# Mutating a minibinder against a Kingella kingae serine hydrolase

This site on a serine hydrolase from Kingella kingae poses a mixed chemical problem. Its helices offer nonpolar side chains interspersed with glutamines, while a neighbouring loop is crowded with aspartates. A binder has to cover the greasy surface without stranding the polar groups.

Target sequence: MWNDDDLTLLLLHDNNAPEAWVDAWTRGYPLVQRVGVSAMQSVNERLTAVQAAFATIASQNVVAVAHGMGANALLSWHYVESWTMHKRLRAAILLAPQKAACTSNELRVRFQCPTAVCAGCLDDSDWLSQQAPLWQARFFALSDAVNQQRQRDWQWGMQLMQEMVLR

Starting binder, 86 residues: MSVKPLSPEKAEKARKILEELVRILKENGVSEKAIKSYRYWLESIIEGKLTELQVSVGFRVLRRGEIYRKNPEFKRLLLEFERLLN

Folding the sequences together gives this model.
């Protein structure tokens, strides 16, 4: 019997700040699970959405790429989940986590896998540059040219994911 | 830059391979959601909707998967699909 150990891409996107790369990555990666969340949801509703996604994913190998409130939802998930669930997360990319919505619990997260925090000029970059090491993550300031890719296919982000996971 | 759509002749061959790949995934217990995602990716390649990077990353992911490594028919068909892209 074969199992679902293939690497699953979990795309956690922000319904209030849609970006075109999410659709491009959905069609451009062979095994994708999408979850949209909203600032209008409670912390617990966003957390529950992420928990449900992990329960639906059969694979033990997940790469999470999360934008905006999706990034905040992943942080909440990481804070509450056990080591067993953390081991399923092979890498994470947090694109523009929302400063104003970060809870104290989310600020205390310490990722146990390779994790990148990405921010363009409009994404609280100064704060994220200081916060990313506290999450045990590496900070990447996106140039204007790379940041514009978010409106298309964000090839730079796909390359980053490949380097973090598919070496 | 997106890769170009396959010619009608190559697209027909690619779609036949796609259906064989899906059959193998079903026989090996892969979920319908996962199969839908695989199908969407393969069809997007045929239609020229993906960049070269997206295509290469996707094949690298599939080659690291258990089905590719342990199922010779799946591996052969995937390599045949990839050859049509040249």
């Amino acid at each position: 019997m074969w199992n679902d150990d293939d690497l699953t891409l979990l795309l956690l996107h922000d319904n209030n700040a849609p970006e075109a790369w999410v659709d491009a990555w959905t069609r451009g990666y062979p095994l994708v699970q999408r979850v949209g969340v909203s600032a209008m949801q409670s912390v617990n509703e966003r957390l529950t959405a992420v928990q449900a996604a992990f329960a639906t994913i059969a694979s033990q190998n997940v790469v999470a790429v999360a934008h905006g409130m999706g990034a905040n939802a992943l942080l909440s998930w990481h804070y509450v989940e056990s080591w067993t669930m953390h081991k399923r997360l092979r890498a994470a990319i947090l694109l523009a986590p929302q400063k104003a919505a970060c809870t104290s619990n989310e600020l205390r997260v310490r990722f146990q896998c390779p994790t990148a925090v990405c921010a363009g000029c409009l994404d609280d970059s100064d704060w994220l540059s200081q916060q990313a090491p506290l999450w045990q993550a590496r900070f990447f300031a996106l140039s204007d040219a790379v940041n514009q890719q978010r409106q298309r296919d964000w090839q730079w982000g796909m390359q980053l994911m490949q380097e973090m996971v598919l070496r | 830059m997106s890769v170009k759509p396959l010619s009608p002749e190559k697209a027909e061959k690619a779609r036949k391979i796609l259906e064989e790949l899906v059959r193998i995934l079903k026989e090996n217990g892969v979920s319908e959601k996962a199969i839908k995602s695989y199908r969407y990716w393969l069809e997007s390649i045929i239609e020229g909707k993906l960049t070269e990077l997206q295509v290469s990353v996707g094949f690298r992911v599939l080659r690291r998967g258990e089905i590719y490594r342990k199922n010779p028919e799946f591996k052969r068909l995937l390599l045949e699909f990839e050859r049509l892209l040249n």

Every structure and every shift in binding here comes from computation, with nothing measured. Each candidate is built on the running best and compared with it. Mutated residues belong to the binder, and the partners they touch belong to the target.

## Leu53Ile

Leu53, in the binder's third helix, rests against target Gln155, Met158 and Gln159. With isoleucine, the modelled interface improves, and the mutation is kept. Ile53 touches only Met158 and Gln159; its branched shape may fit better, though the contacts do not explain the gain.

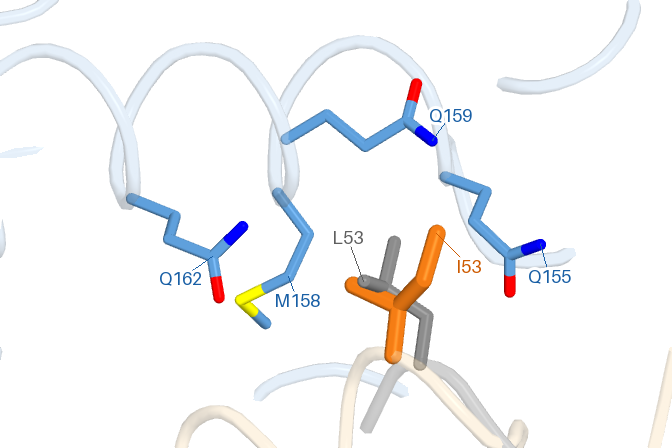
Leu53Ile beside target Gln155, Met158 and Gln159, with the old side chain gray, the new one orange and target residues blue. Here and below, any dashes link polar atoms that lie close in one sampled model; the text follows the consensus of the predictions, so the two can differ.

## Glu66Arg

Glu66, in the fourth helix, touches target Trp2 and makes a backbone hydrogen bond to Asp6. The modelled interface deteriorates. Arg66 keeps that bond and trades Trp2 for Asp5, and binder Lys70 pairs with Asp4. However, binder Tyr38 and Arg64 each lose a hydrogen bond, which may outweigh the better charge match.

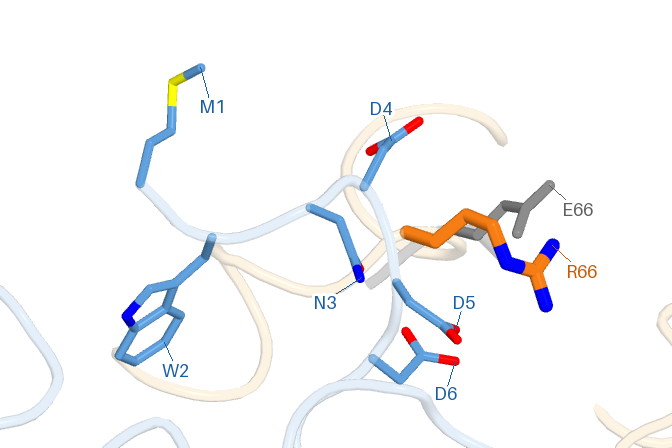
Glu66Arg near target Trp2, Asp4, Asp5 and Asp6.

## Val57Asn + Gly65Pro + Glu66Asp

Val57 sits against target Tyr29, Met158 and Gln162, loop residue Gly65 grazes Asp6, and Glu66 meets Trp2 and Asp6. Here the modelled interface deteriorates sharply, leaving no reliable placement. Burying a polar amide or stiffening the loop with proline could each be responsible.

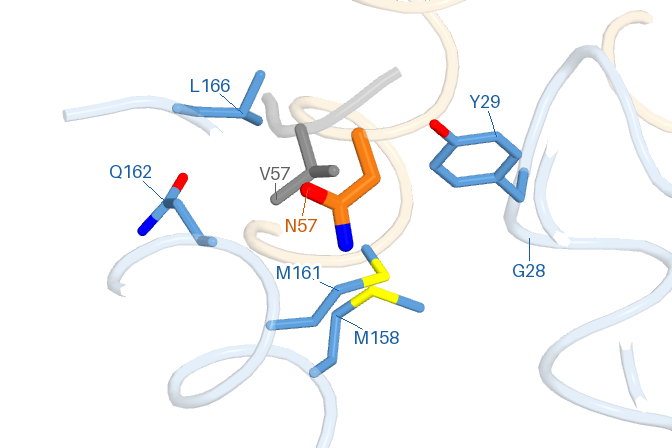
Val57Asn, laid onto the earlier design's pose, near target Tyr29, Met158 and Gln162.

## Ser44Ala + Arg64Ala

Ser44, in the second helix, touches target Arg27; Arg64 lies against Leu166 and hydrogen-bonds to the Val165 backbone. A large deterioration follows, and the modelled complex becomes uncertain. Alanine cannot supply arginine's side-chain bond, a plausible cost that is not separated from Ser44Ala.

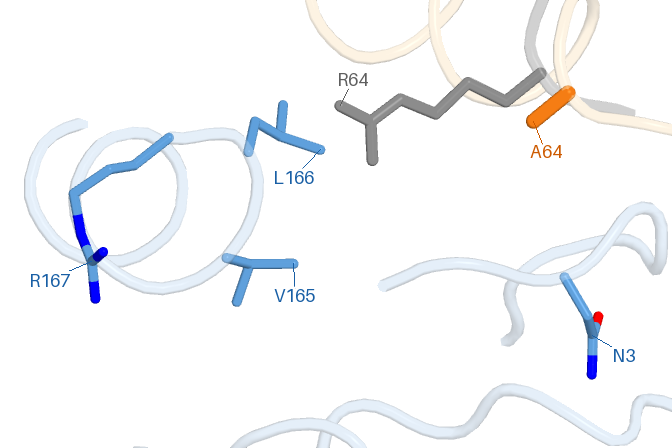
Arg64Ala near target Val165 and Leu166.

## Ser37Thr + Lys49Thr

Ser37 hydrogen-bonds to the backbone of target Pro30 and Val32, while loop residue Lys49 brushes Arg27. The modelled interface deteriorates greatly, with no dependable binding arrangement. Threonine's extra methyl might crowd the target backbone, but either mutation could be at fault.

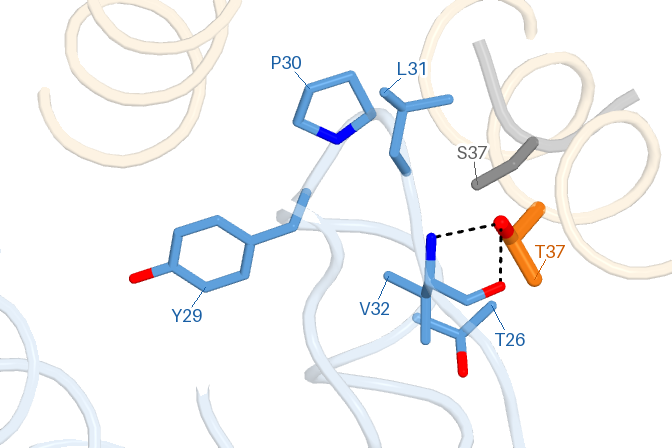
Ser37Thr near target Pro30, Leu31 and Val32.

## Arg60Lys + Val61Leu + Glu66Arg

Arg60 hydrogen-bonds to target Gln162 and the Leu166 backbone, Val61 touches Tyr29, Pro30 and Leu166, and Glu66 meets Trp2 and Asp6. The modelled interface improves greatly, and all three mutations carry forward.

Lys60 retains the Gln162 bond and Arg66 the backbone bond to Asp6, although binder Ser37 and Tyr38 lose hydrogen bonds. Leu61 now reaches Met161 and Val165 alongside Tyr29, suggesting that its extra length fills a nonpolar hollow. Credit cannot be divided, and Glu66Arg alone was unfavourable.

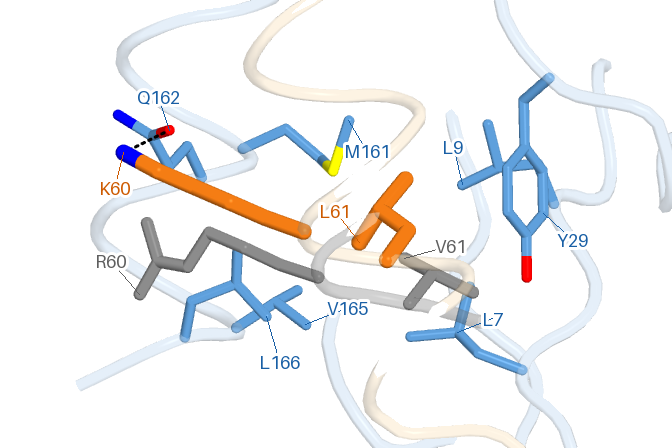
Val61Leu and Arg60Lys near target Tyr29, Met161, Gln162, Val165 and Leu166.

## Leu61Ile

Leu61 nestles among target Tyr29, Met161 and Val165. With its isomer in place, the modelled interface deteriorates sharply. Ile61 keeps Tyr29 but exchanges the other two for Leu7 and Leu166. Branching closer to the backbone probably prevents the same reach, so shape appears to matter beyond hydrophobicity.

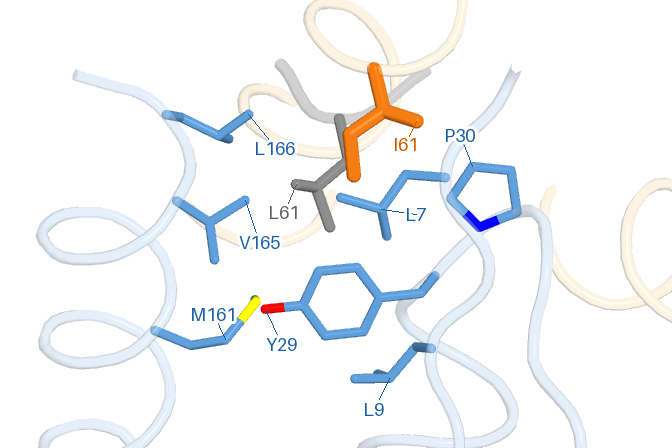
Leu61Ile among target Leu7, Tyr29, Met161, Val165 and Leu166.

## Ser2Phe + Gln54Glu

Ser2 has no lasting partner; Gln54, in the third helix, touches target Met158 and hydrogen-bonds to the Ala24 backbone. The result is a large deterioration of the modelled interface. Phe2 stays unengaged, Glu54 bonds to Gln155 instead, and binder Lys60 loses Gln162. Glutamine can donate a hydrogen bond to a backbone carbonyl and charged glutamate cannot, a likely explanation.

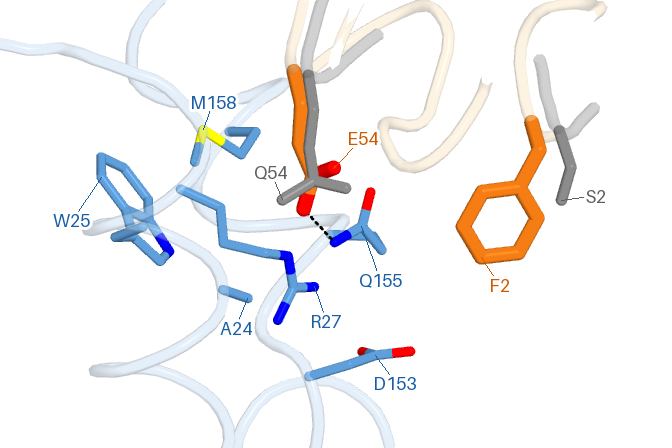
Gln54Glu and Ser2Phe, with target Ala24, Asp153, Gln155 and Met158.

## Ser37Lys + Gln54Asp

Ser37 now rests on target Pro30, and Gln54 meets Ala24 and Met158. The modelled interface deteriorates severely, and no trustworthy placement emerges. Aspartate also lacks the amide donor, though lysine's bulk beside Pro30 could contribute.

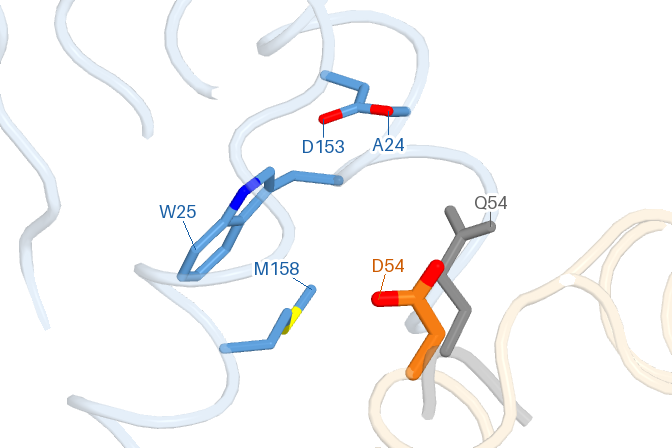
Gln54Asp near target Ala24, Asp153 and Met158.

## Leu50Phe + Arg66Tyr + Arg69Met

Loop residue Leu50 covers target Arg27 and Gly28, Arg66 bonds through its backbone to Asp6, and Arg69 forms a salt bridge with Asp4. Together the mutations make the modelled interface deteriorate greatly. Phe50 loses Gly28, Tyr66 keeps the backbone bond, and Met69 finds no partner. Removing two positive charges beside the acidic loop is a plausible cause.

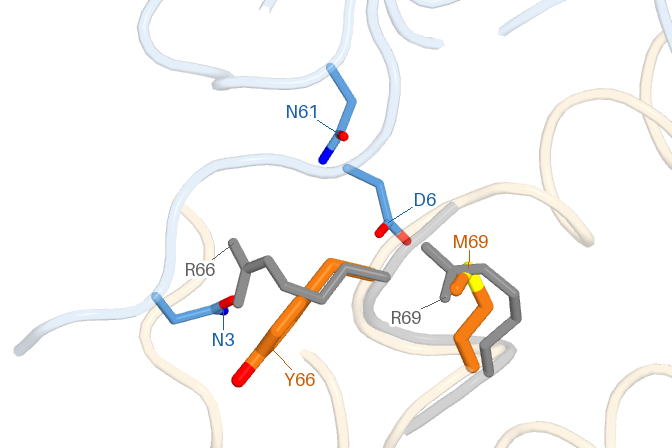
Arg66Tyr and Arg69Met near target Asn3 and Asp6, with the old binder laid onto the new pose.

## Ser2Phe + Ala34Val

Neither Ser2, near the chain's start, nor Ala34, in the second helix, holds a lasting target contact. The modelled interface improves, and both mutations join the running best. Phe2 remains unengaged, Val34 grazes Leu31, and binder Tyr40 gains a hydrogen bond to Arg27. These small changes leave the cause unclear, but tolerance of Phe2 points to Gln54Glu as the problem in that earlier pair.

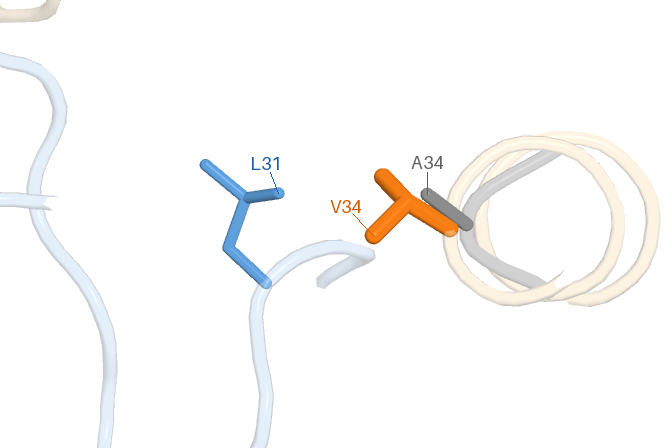
Ala34Val beside target Leu31.

## Asn28Lys + Gln54Glu + Leu61Ala

Asn28, in the first helix, has no regular partner; Gln54 meets target Ala24 and Met158, and Leu61 meets Tyr29, Met161 and Val165. The modelled interface deteriorates steeply. Lys28 stays unengaged, Glu54 swaps Ala24 for Gln155, and Ala61 loses Met161 and Val165. Both losses probably contribute.

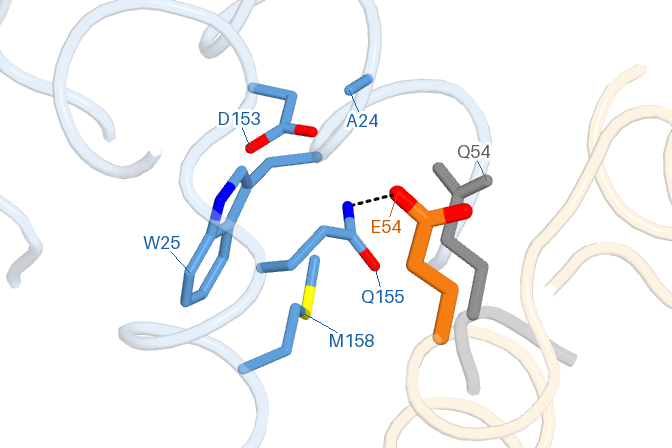
Gln54Glu with target Ala24, Gln155 and Met158.

## Ser37Asp + Tyr38Ala + Arg69Tyr

Ser37 and Tyr38 both lie against target Pro30, and Arg69 pairs with Asp4. For this trio, the modelled interface deteriorates greatly. Asp37 still touches Pro30, but Ala38 hardly reaches it, and neither Tyr69 nor binder Lys70 bridges to Asp4. Lost ring contact and lost charge pairing are both credible causes.

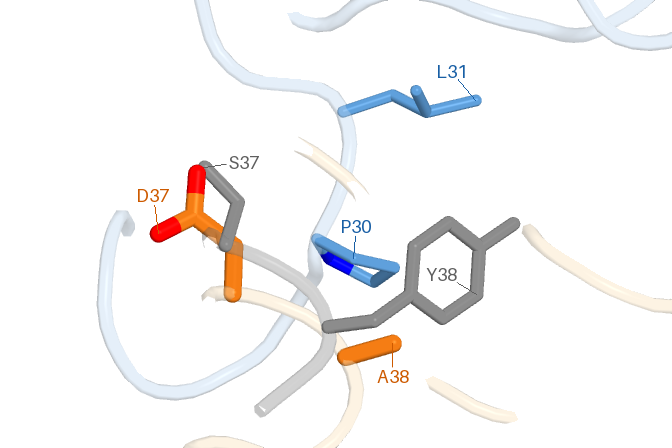
Tyr38Ala and Ser37Asp beside target Pro30 and Leu31.

## Met1Ser + Lys26Arg + Gln54Glu

Met1 and Lys26 have no persistent partners, whereas Gln54 bonds to target Ala24 and touches Met158. The modelled interface deteriorates. Ser1 and Arg26 remain unengaged, so suspicion falls on Glu54, which again trades Ala24 for Gln155. Binder Lys60 keeps its Gln162 bond, perhaps explaining a smaller penalty than in the earlier Glu54 candidates.

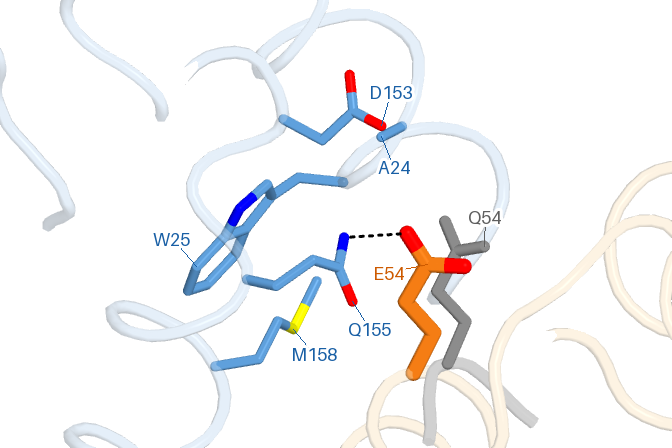
Gln54Glu near target Ala24, Asp153 and Gln155.

## Asn28Lys + Gln54Glu + Gly65Ile

Asn28 is unengaged, Gln54 meets target Ala24 and Met158, and Gly65 skims Asp5 and Asp6. A large deterioration appears in the modelled interface. Lys28 adds no contact, and Ile65 reaches Tyr29 and Leu31, but Glu54 gives up Ala24 and binder Lys60 loses Gln162. The added nonpolar contact apparently fails to compensate.

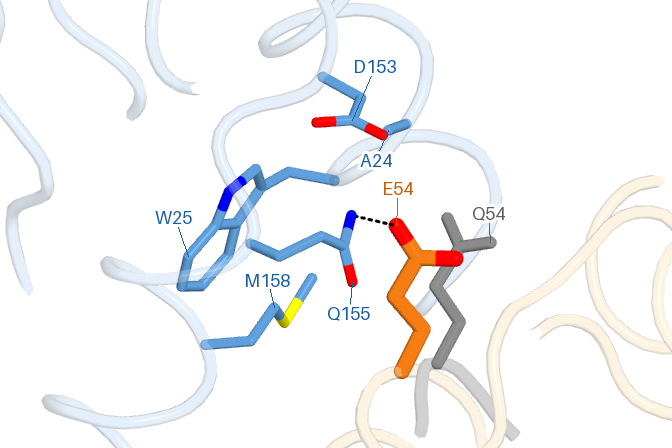
Gln54Glu beside target Trp25, Gln155 and Met158.

## Gln54Glu + Gly65Ile

This candidate changes just Gln54, bonded to target Ala24, and Gly65, beside Asp5 and Asp6. The modelled interface deteriorates sharply, so Asn28Lys is not needed for the damage. Ile65 now touches Asp6 and Leu7. Glu54 loses Ala24 and approaches Asp153, suggesting charge repulsion, though replacing a flexible glycine may also cost.

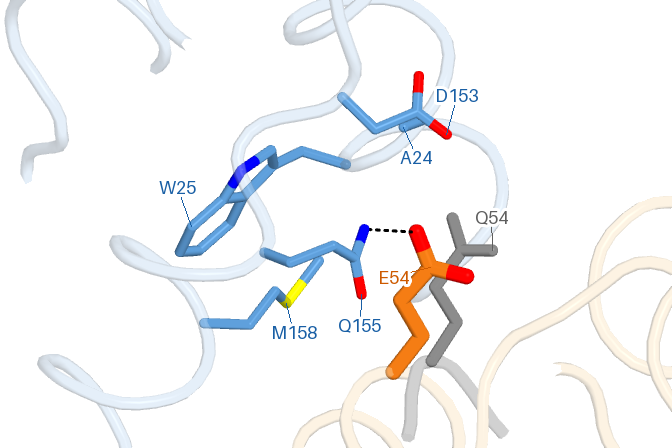
Gln54Glu near target Asp153, Gln155 and Met158.

## Tyr38Phe + Lys70Glu

Tyr38 leans on target Pro30, and Lys70 forms a salt bridge with Asp4. With both replaced, the modelled interface deteriorates. Phe38 preserves the Pro30 contact, while Glu70 has no partner and binder Arg69 also loses Asp4. Reversing a charge beside the acidic loop seems the likelier cause.

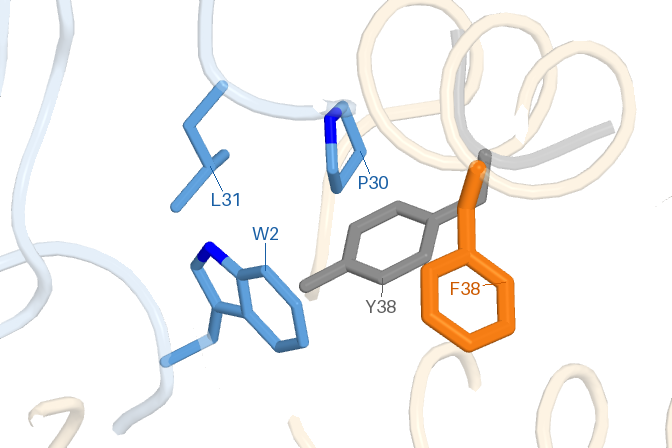
Tyr38Phe with target Trp2, Pro30 and Leu31.

## Leu61Ala

Leu61, lodged against target Tyr29, Met161 and Val165, is shortened on its own. The modelled interface deteriorates greatly. Ala61 touches Tyr29 and Leu166, and binder Gln54 loses Met158. Like isoleucine, alanine misses Met161 and Val165, supporting the inference that reaching them matters.

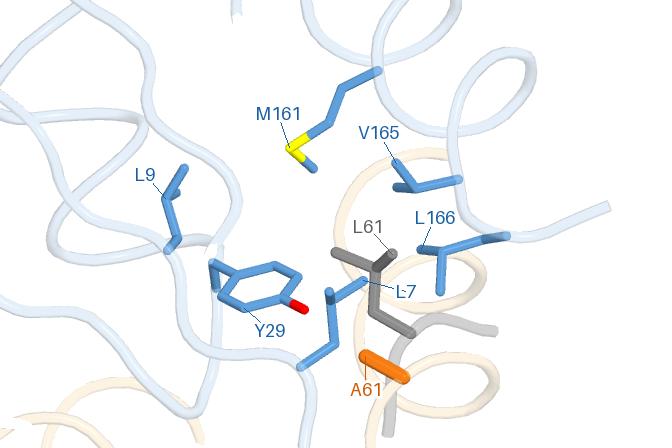
Leu61Ala among target Tyr29, Met161, Val165 and Leu166.

## What the predictions favor

The best design overall carries Ser2Phe + Ala34Val + Leu53Ile + Arg60Lys + Val61Leu + Glu66Arg. Its modelled interface is greatly improved over the start and is predicted with confidence.

Final sequence: MFVKPLSPEKAEKARKILEELVRILKENGVSEKVIKSYRYWLESIIEGKLTEIQVSVGFKLLRRGRIYRKNPEFKRLLLEFERLLN

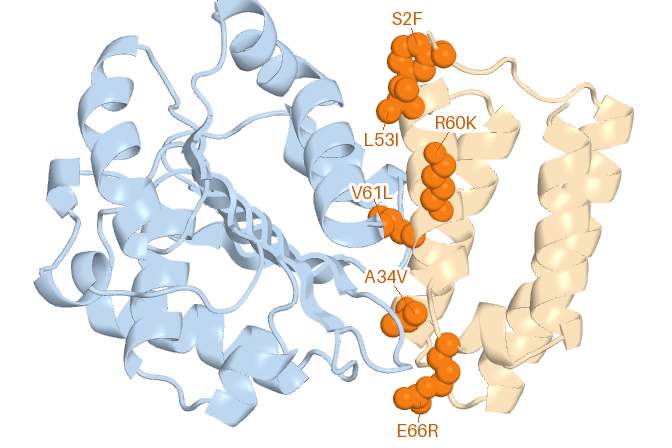
The whole final complex, with the target pale blue, the binder pale orange and side chains that differ from the start as orange spheres.

The predictions favor a closely fitted nonpolar centre on the binder's third helix. Leucine at 61, reaching target Tyr29, Met161 and Val165, is preferred to isoleucine or alanine, and isoleucine beats leucine at 53. Binder Val57 covers target Met158, while Lys60 and Arg64 hydrogen-bond to target Gln162 and the Val165 backbone. Position 54 appears to need a neutral donor such as glutamine for the target's Ala24 backbone; every candidate with an acid there fares worse, although none tests it alone.

On the second helix, binder Tyr38, Tyr40 and Trp41 lay aromatic rings over the target stretch from Arg27 to Pro30, beside a small Ser37. Trp41 and Tyr40 are never mutated, so their importance is inferred from contacts. On the fourth helix, binder Arg69 and Lys70 pair with target Asp4, and Arg66 with Asp5, though arginine at 66 appears only in a favourable design when combined with other mutations. The predictions advise against stripping or reversing those charges, putting an acid at 54, or shortening or reshaping Leu61.